# Side-chain swaps in a nanobody against quinol monooxygenase

The target is a bacterial quinol monooxygenase.

Target sequence: MMRRVKPAMGALTLAAFMLAVGAGRQARALTVPDKPIVRIAEVEIDPAQIEEYKTYLREEIAASVAREPGVLSLSAVAIAGQPASIRLLEVYASDAAYQAHLRTPHFLKYKQGTADMVRSLRLIETEPVMLCAKGGGSYC

Starting nanobody (numbered sequentially, not by an antibody scheme): QVQLQESGGGLVQPGGSLRLSCAASGSIYKISENGWYRQPPGKQREWVATIYGSGYALYADSVKGRFAISRDNAKNTVYLQMNDLKPEDTAVYYCNAANSIGLSWGQGTQVTVSS

Backbone model:
């Protein structure tokens, strides 16, 4: 089922306050959305530019996973026999994590550098069924 | 499929302003991002700006500070406000939209910046 008629991230509410409580009075808690963002991207790349595209993509993925605690997994594959048909599974810890990712210099470099290489794009919001890997998965 | 129609292009003097509109219809649910691109005469199409569902916007360096992308969800319309226009902004401007069905493009609107 397709979710998010509108950017669900537009409903992101970050309200942070602390109450010093000695008794169990009504307390206001820090509210951070705990809902992961899980997306499939299906990208068709200009075949003449696929190797340059993959260089940008590898750099962006590596920087994202290494530098952003909220990027839990970024996996990219090419369909066998169709080297310019790229499929990504993207897992972000929260909407806030996804929004932070969009503001990074490594994402901007990727976006600017590859913008003229993309011939087709599908961006699919998903609900995870199970995300497991050896060594532990966050949603296993 | 999303159908997109640009409007608002035209002839303007350097330093002037234009607002482009991109109206969406058809299979418009769950558009994840909208973009503006331009194709200058004799050159390849280049990225101008993207707006994400959250309202966060990214801009190419060449237009940052002069252009603003926005979206009116009630009207299913994306705008590109272009200020301090320069002759190098002359191009056919295209909008696009991406969702789970695919990437859709408008037919383009001509912007000409000339003294």
């Amino acid at each position: 089922m397709m979710r998010r008629v509108k950017p669900a991230m537009g409903a992101l509410t970050l309200a942070a306050f602390m109450l010093a409580v000695g008794a169990g009075r009504q307390a206001r808690a820090l509210t951070v959305p705990d809902k992961p963002i899980v997306r499939i991207a299906e990208v068709e790349i200009d075949p003449a530019q696929i190797e340059e595209y993959k260089t940008y993509l590898r750099e962006e993925i590596a920087a994202s996973v290494a530098r952003e605690p909220g990027v839990l997994s970024l996996s990219a594959v090419a369909i066998a026999g169709q080297p310019a048909s790229i499929r990504l599974l993207e897992v972000y810890a929260s909407d806030a994590a996804y929004q932070a990712h969009l503001r990074t210099p490594h994402f901007l470099k990727y976006k600017q550098g590859t913008a003229d290489m993309v011939r087709s794009l599908r961006l699919i919001e998903t609900e995870p069924v199970m995300l497991c890997a050896k060594g532990g998965g966050s949603y296993c | 499929q999303v159908q997109l129609q640009e409007s608002g292009g035209g002839l303007v003097q350097p330093g002037g302003s234009l607002r482009l509109s991109c109206a969406a219809s058809g299979s418009i649910y769950k558009i994840s991002e909208n973009g503006w691109y331009r194709q200058p005469p004799g050159k390849q199409r280049e990225w101008v700006a993207t707006i994400y569902g959250s309202g966060y916007a990214l801009y190419a360096d060449s237009v940052k500070g002069r252009f603003a992308i926005s979206r009116d969800n009630a009207k299913n319309t994306v705008y590109l406000q272009m200020n301090d226009l320069k002759p190098e902004d002359t191009a056919v401007y295209y909008c696009n939209a991406a969702n789970s069905i695919g990437l859709s493009w408008g037919q383009g609107t001509q912007v000409t910046v000339s003294s």

All structures and binding outcomes described here are computed, not measured.

## 1. Position 59

If Y is swapped to F at position 59, the starting design, our first incumbent, is predicted to be roughly matched as a binder. Both rings at this CDR2 position only graze the target's L108, so the hydroxyl seems dispensable. A salt bridge also appears between binder K30 and target E125, without evident benefit. Y59 stays.

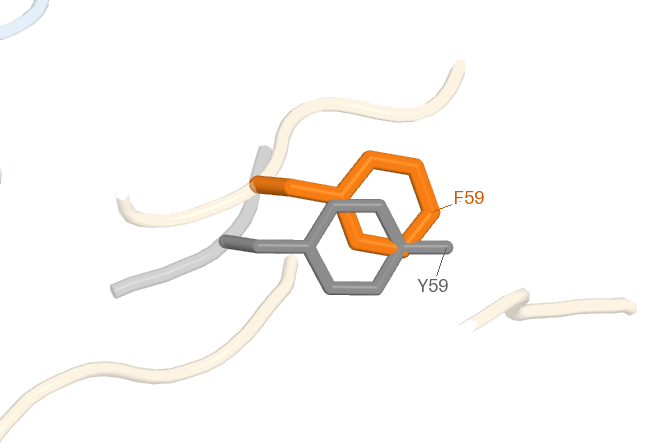
Y to F at position 59, with no target residue near enough to draw; close-ups show old side chains in gray, new ones in orange and target residues in blue. Each close-up shows one of several predicted models, with close polar atoms joined by dashes; the discussion ignores those that don't recur across predictions.

## 2. Position 33

If we introduce E to I at position 33, the prediction is far looser binding. In the incumbent, E33 of CDR1 forms a salt bridge with the target's K111 and rests against its L123. The variant cannot be placed reliably on the target. Isoleucine offers a nonpolar surface but no charge, which suggests that pairing with the lysine matters. E33 is retained.

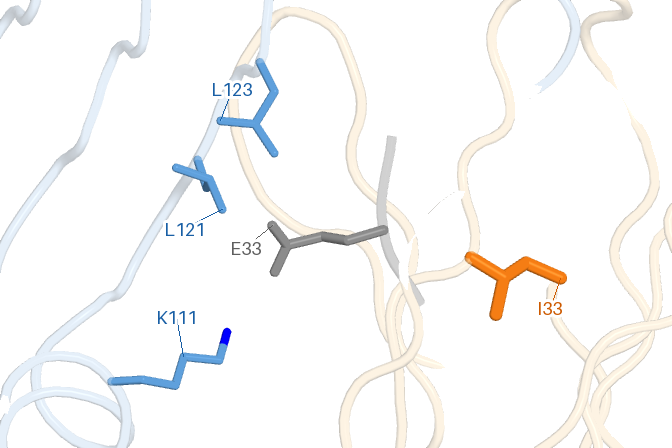
E to I at position 33, overlaid on the incumbent's pose, with target K111, L121 and L123.

## 3. Positions 29 and 30

The binder bearing Y to N at position 29 and K to W at position 30 is expected to stick far less well than the incumbent. Within CDR1, Y29 has no lasting target contact, while K30 lies against the target's R3. The variant has no dependable binding geometry. A bulky indole may fit poorly where a flexible lysine sat, but either swap could be responsible, and both are dropped.

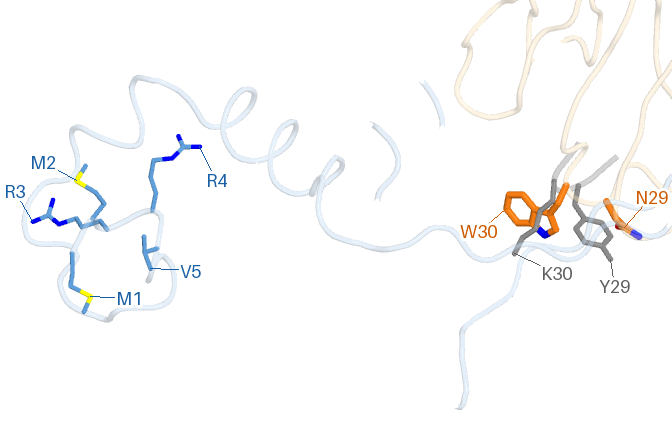
Y to N at position 29 and K to W at position 30, with target M1, M2, R3, R4 and V5.

## 4. Positions 29 and 102

With Y to F at position 29 and G to K at position 102, predicted binding appears greatly diminished. The incumbent's G102, in CDR3, brushes the target's L121 and R122, whereas the variant finds no convincing placement. Lysine would bring bulk and positive charge beside an arginine and remove glycine's backbone freedom. That is a plausible cause, although it is not separated from the CDR1 swap. Neither is kept.

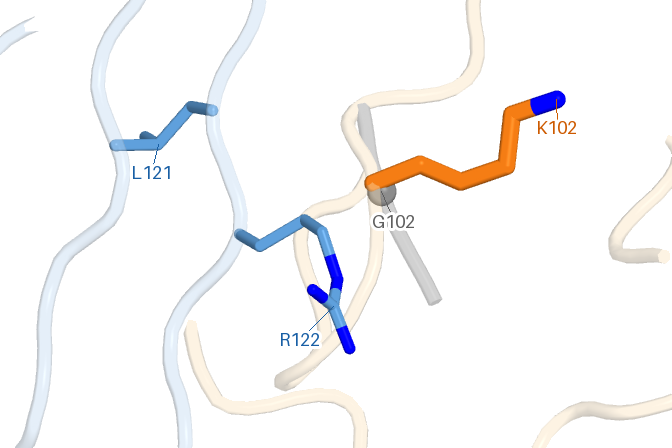
G to K at position 102, overlaid on the incumbent's pose, with target L121 and R122.

## 5. Positions 101 and 103

The sequence containing I to L at position 101 and L to K at position 103 is modelled to bind far more loosely. In CDR3, I101 only skims the target's R122, but L103 lies against target S120 and L121 and shares a backbone hydrogen bond with L121. No reliable complex emerges for the variant. This target strand carries R119 and R122 and may repel a lysine, though the swap at 101 could also contribute. The incumbent stands.

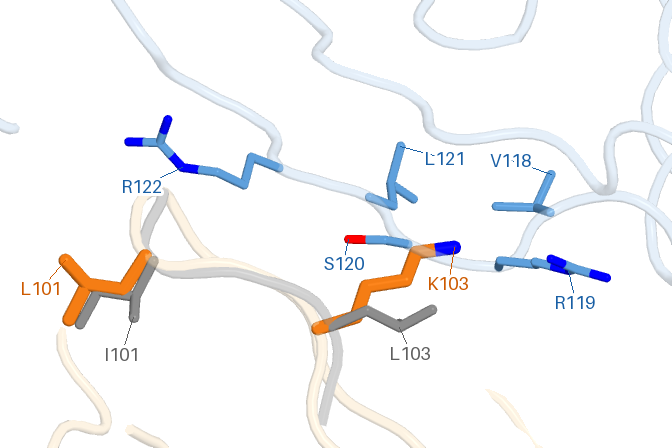
I to L at position 101 and L to K at position 103, overlaid on the incumbent's pose, with target V118, R119, S120, L121 and R122.

## 6. Positions 29 and 100

Here the binder carries Y to W at position 29 and S to L at position 100, and is predicted to underperform the incumbent by a wide margin. The backbone of S100, in CDR3, hydrogen-bonds to the target's R122 and to the backbone of its L123, and the residue also touches target I124. The variant's placement is uncertain. Leucine may crowd this close approach, but the tryptophan cannot be excluded as a cause. Both swaps are discarded.

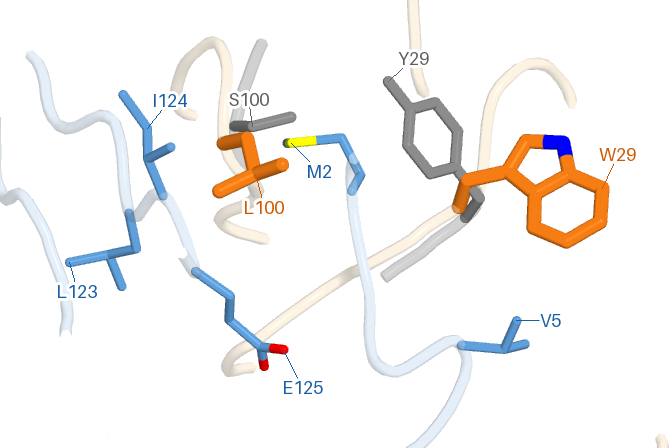
Y to W at position 29 and S to L at position 100, overlaid on the incumbent's pose, with target M2, V5, L123, I124 and E125.

## 7. Position 103

If L to V at position 103 goes ahead, the incumbent is predicted to remain much the better binder. Leucine sits against the target's S120 and L121 and pairs with the L121 backbone, while the valine variant has no trustworthy docked structure. Being hydrophobic is evidently not enough here. Valine is shorter and branches next to the backbone, so it may lack the reach or shape required. It is not adopted.

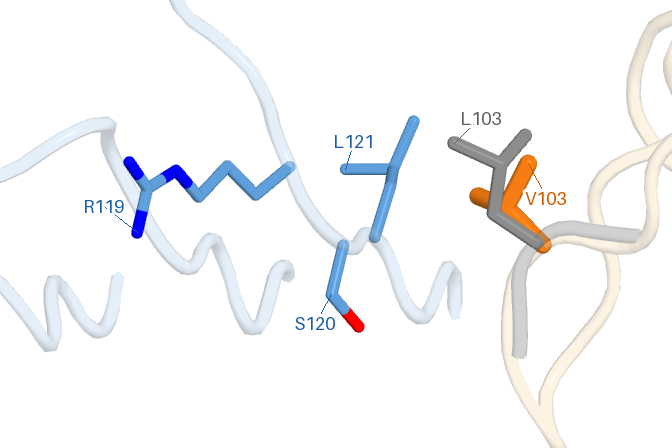
L to V at position 103, overlaid on the incumbent's pose, with target R119, S120 and L121.

## 8. Positions 99 and 103

If we introduce N to S at position 99 and L to Q at position 103, we expect tighter binding. In CDR3, S99 preserves the backbone hydrogen bond to the target's L123. Q103 keeps both the backbone bond and the packing with target L121, but gives up S120. Elsewhere, binder K30 gains a salt bridge to target E125, the backbone of binder W47 bonds to target D116, and binder L58 meets target K111.

Glutamine is longer than valine and, unlike lysine, neutral, which may explain why it is accommodated. The gain cannot be assigned to either swap alone. This variant becomes the incumbent.

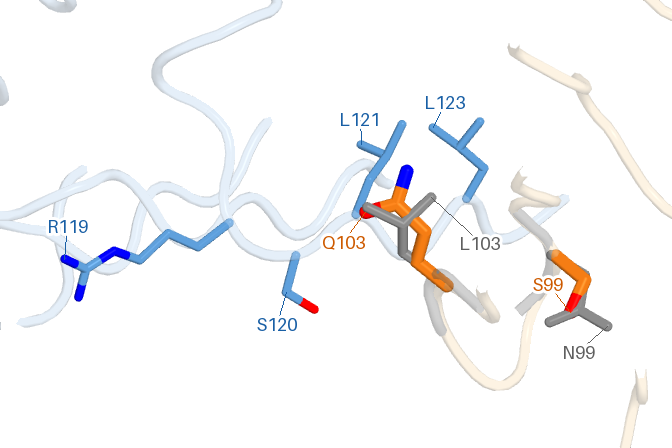
N to S at position 99 and L to Q at position 103, with target R119, S120, L121 and L123.

## 9. Positions 53 and 56

The binder bearing G to S at position 53 and Y to L at position 56 is predicted to stick better than the incumbent. Both lie in CDR2. Position 53 makes no persistent target contact before or after, and L56 covers the target's helical L102 and R103 as tyrosine did. The backbone of binder D61 gains a hydrogen bond to target Q112. Binder W47 loses its contacts with target A115 and D116, and binder T50 no longer touches target K111.

Leucine may suit the nonpolar parts of the helix, or serine may restrain the loop; the contacts do not decide between these. Both swaps are carried forward.

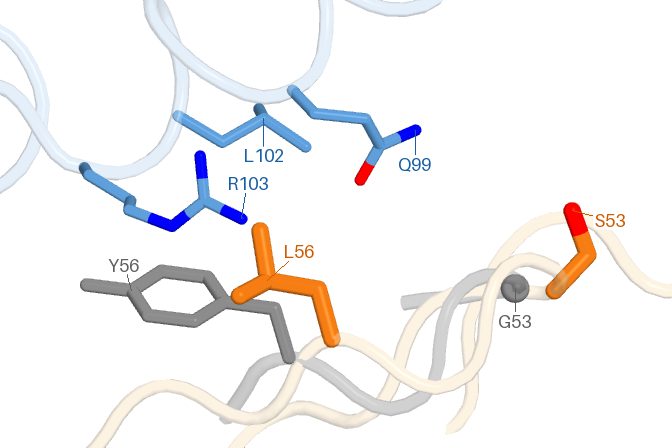
G to S at position 53 and Y to L at position 56, with target Q99, L102 and R103.

## 10. Position 58

In the presence of L to T at position 58, computed binding appears enhanced. This CDR2 leucine touches the target's L102, F107 and L108, whereas threonine touches only L108. The bond from binder D61 to target Q112 also disappears. The contacts therefore do not explain the gain, though a smaller side chain might let the binder settle more easily against the helix. T58 joins the incumbent.

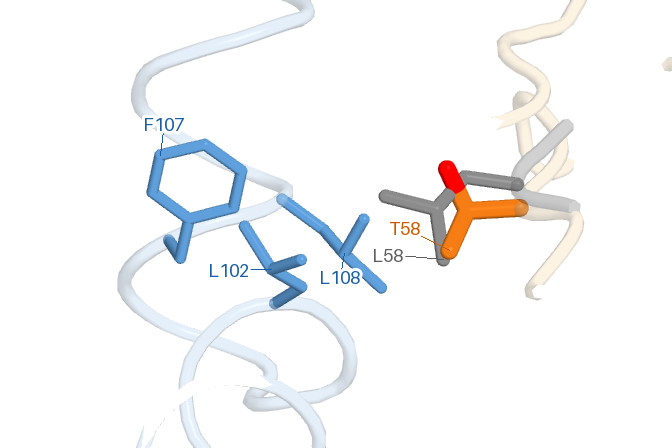
L to T at position 58, with target L102, F107 and L108.

## 11. Positions 33 and 56

The sequence containing E to R at position 33 and L to F at position 56 is predicted to bind far more loosely. In the incumbent, E33 pairs with the target's K111 and touches its L123, while L56 lies over target L102 and R103. The variant cannot be docked with confidence. Charge reversal beside the lysine is the likelier cause, since isoleucine at 33 is also poorly tolerated and earlier designs accept a ring at 56. The swaps are not tested separately, and neither is kept.

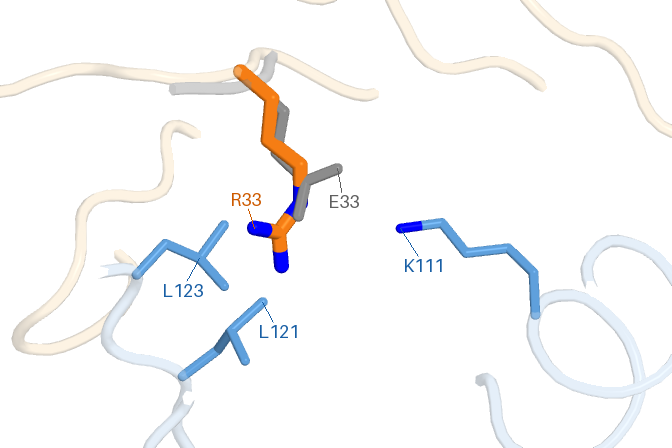
E to R at position 33, overlaid on the incumbent's pose, with target K111, L121 and L123.

## 12. Position 100

This binder carries S to T at position 100 and underperforms the incumbent in predicted binding. Threonine keeps the backbone hydrogen bonds to the target's R122 and L123, and binder R45 gains bonds to the backbone of target A115 and V118. These contacts do not account for the decline. As with leucine, added bulk may be unwelcome so near the target strand. S100 stays.

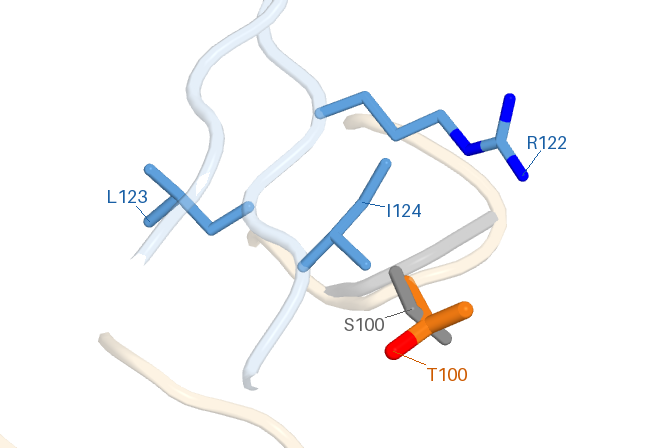
S to T at position 100, with target R122, L123 and I124.

## 13. Position 98

If A to V at position 98 goes ahead, the incumbent is expected to be about equalled. Alanine at this CDR3 position touches the target's L123, and valine reaches L121 as well. Binder E33 meanwhile loses its contact with L123, so the extra nonpolar bulk may merely redistribute the packing. A98 is retained.

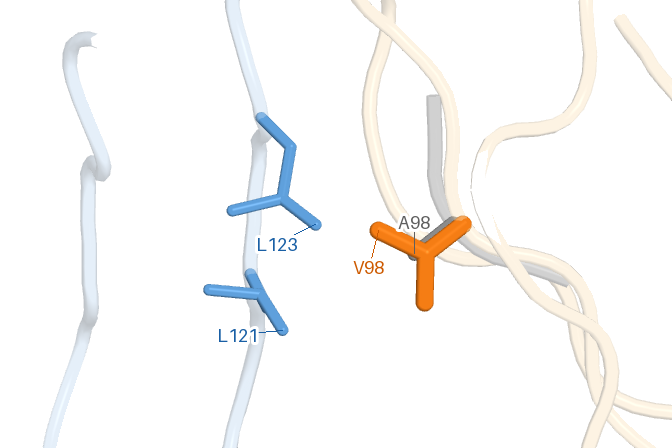
A to V at position 98, with target L121 and L123.

## 14. Position 29

If we introduce Y to P at position 29, the model predicts tighter binding. Neither residue holds a stable contact with the target, so any effect is probably indirect: proline restricts the backbone and may favor a useful shape of CDR1. Framework R45 of the binder gains hydrogen bonds to the backbone of target A115 and V118, but these also appear in variant 12 without a net benefit. P29 is carried forward.

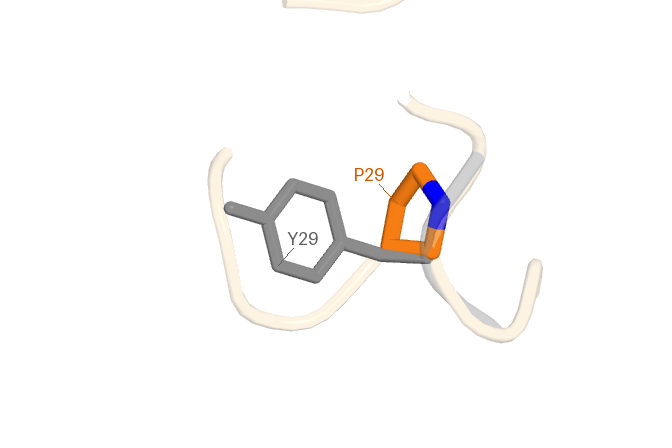
Y to P at position 29, with no target residue near enough to draw.

## 15. Position 101

The binder bearing I to E at position 101 is expected to stick about as well as the incumbent. Like isoleucine, glutamate only grazes the target's R122, and no salt bridge forms despite the opposite charges. Binder R45 loses its bonds to target A115 and V118 at no evident overall cost. I101 stays.

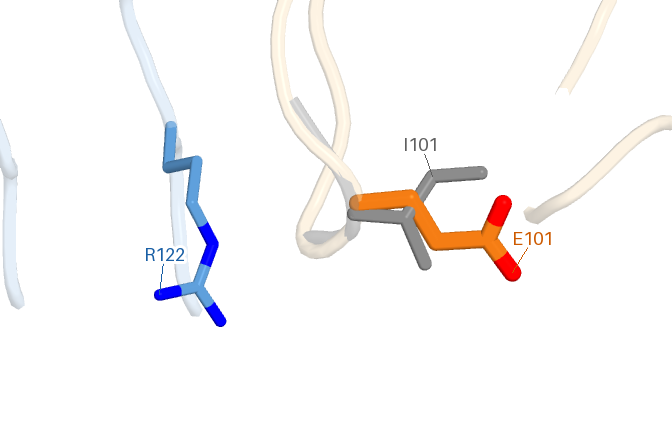
I to E at position 101, with target R122.

## 16. Positions 98 and 99

With A to V at position 98 and S to T at position 99, predicted binding appears diminished. V98 touches the target's L121 and L123, as A98 does in this incumbent, and T99 keeps the backbone bond to L123. However, binder S100 loses its backbone bond to L123 and its contact with target I124, and binder E33 comes away from L123. New hydrogen bonds, from binder R45 to target D116 and from binder Q103 to the target's L121 backbone, apparently do not compensate.

Valine alone is neutral in the previous incumbent, so threonine, or the pairing of adjacent branched residues, may disturb the fit along the strand. Neither swap is kept.

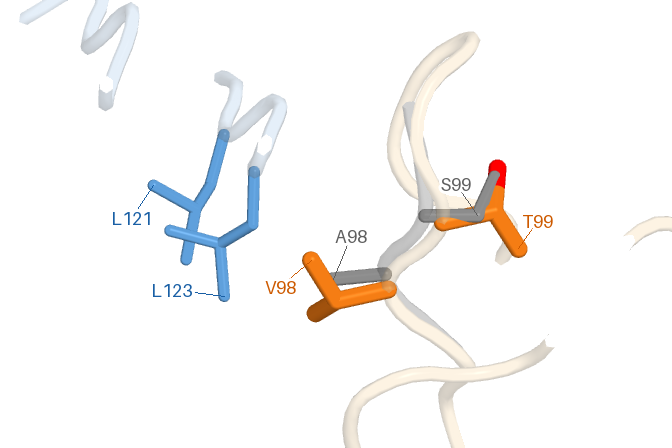
A to V at position 98 and S to T at position 99, with target L121 and L123.

## 17. Positions 30 and 52

The sequence containing K to H at position 30 and Y to M at position 52 is modelled to bind more loosely. H30 replaces the salt bridge to the target's E125 with a hydrogen bond, and M52 in CDR2 touches target L102 as tyrosine did. Binder S32 gains a bond to E125, but binder T58 leaves target L108, and binder R45 approaches the like-charged target R119. A weaker charge pair or the loss of a rigid ring could each contribute. The incumbent is unchanged.

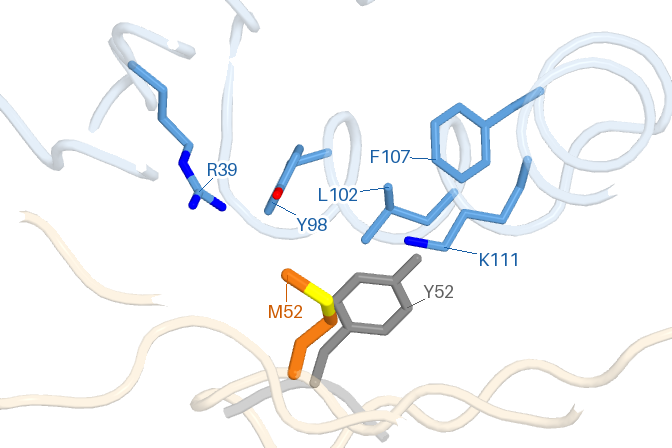
Y to M at position 52, with target R39, Y98, L102, F107 and K111.

## The resulting design

The best design is variant 14, which differs from the start by P29, S53, L56, T58, S99 and Q103. It is predicted to bind far better than the starting nanobody, and its interface is modelled with confidence.

Final sequence: QVQLQESGGGLVQPGGSLRLSCAASGSIPKISENGWYRQPPGKQREWVATIYSSGLATYADSVKGRFAISRDNAKNTVYLQMNDLKPEDTAVYYCNAASSIGQSWGQGTQVTVSS

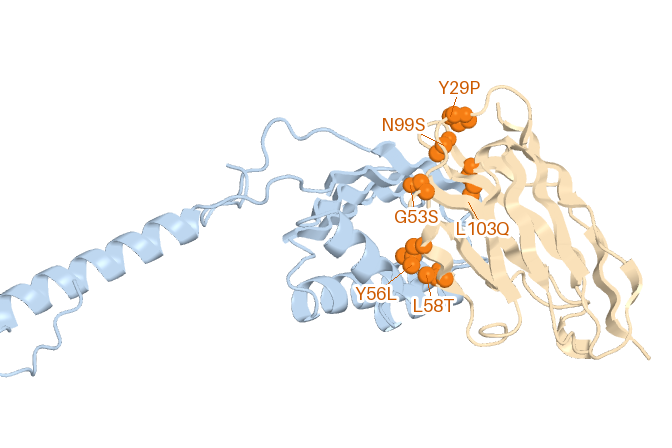
The final complex, with the target pale blue, the binder pale orange and side chains that differ from the start as orange spheres.

## What the target wants from a binder

The predictions favor a CDR3 that pairs backbone to backbone with the target strand at L121 and L123, through binder positions 99, 100 and 103. Small serines suit 99 and 100, alanine suffices at 98, and a longer, uncharged residue such as glutamine or leucine suits 103. In CDR1 they favor glutamate at 33 facing target K111, proline at 29 and, less certainly, lysine at 30 facing target E125.

On the target's helices, the favored design places Y52 and L56 against L102, S54 in a hydrogen bond with Q99, and a compact T58 against L108. Framework W47 covers target L108, K111 and Q112, while framework Y37, Q44 and R45 meet the loop around target A115.

Single swaps argue against isoleucine at 33, valine at 103 and threonine at 100. Paired swaps suggest caution with positive charge at 33, 102 or 103 and with added bulk at 99 or 100. Extra contacts alone are a poor guide to predicted binding against this target.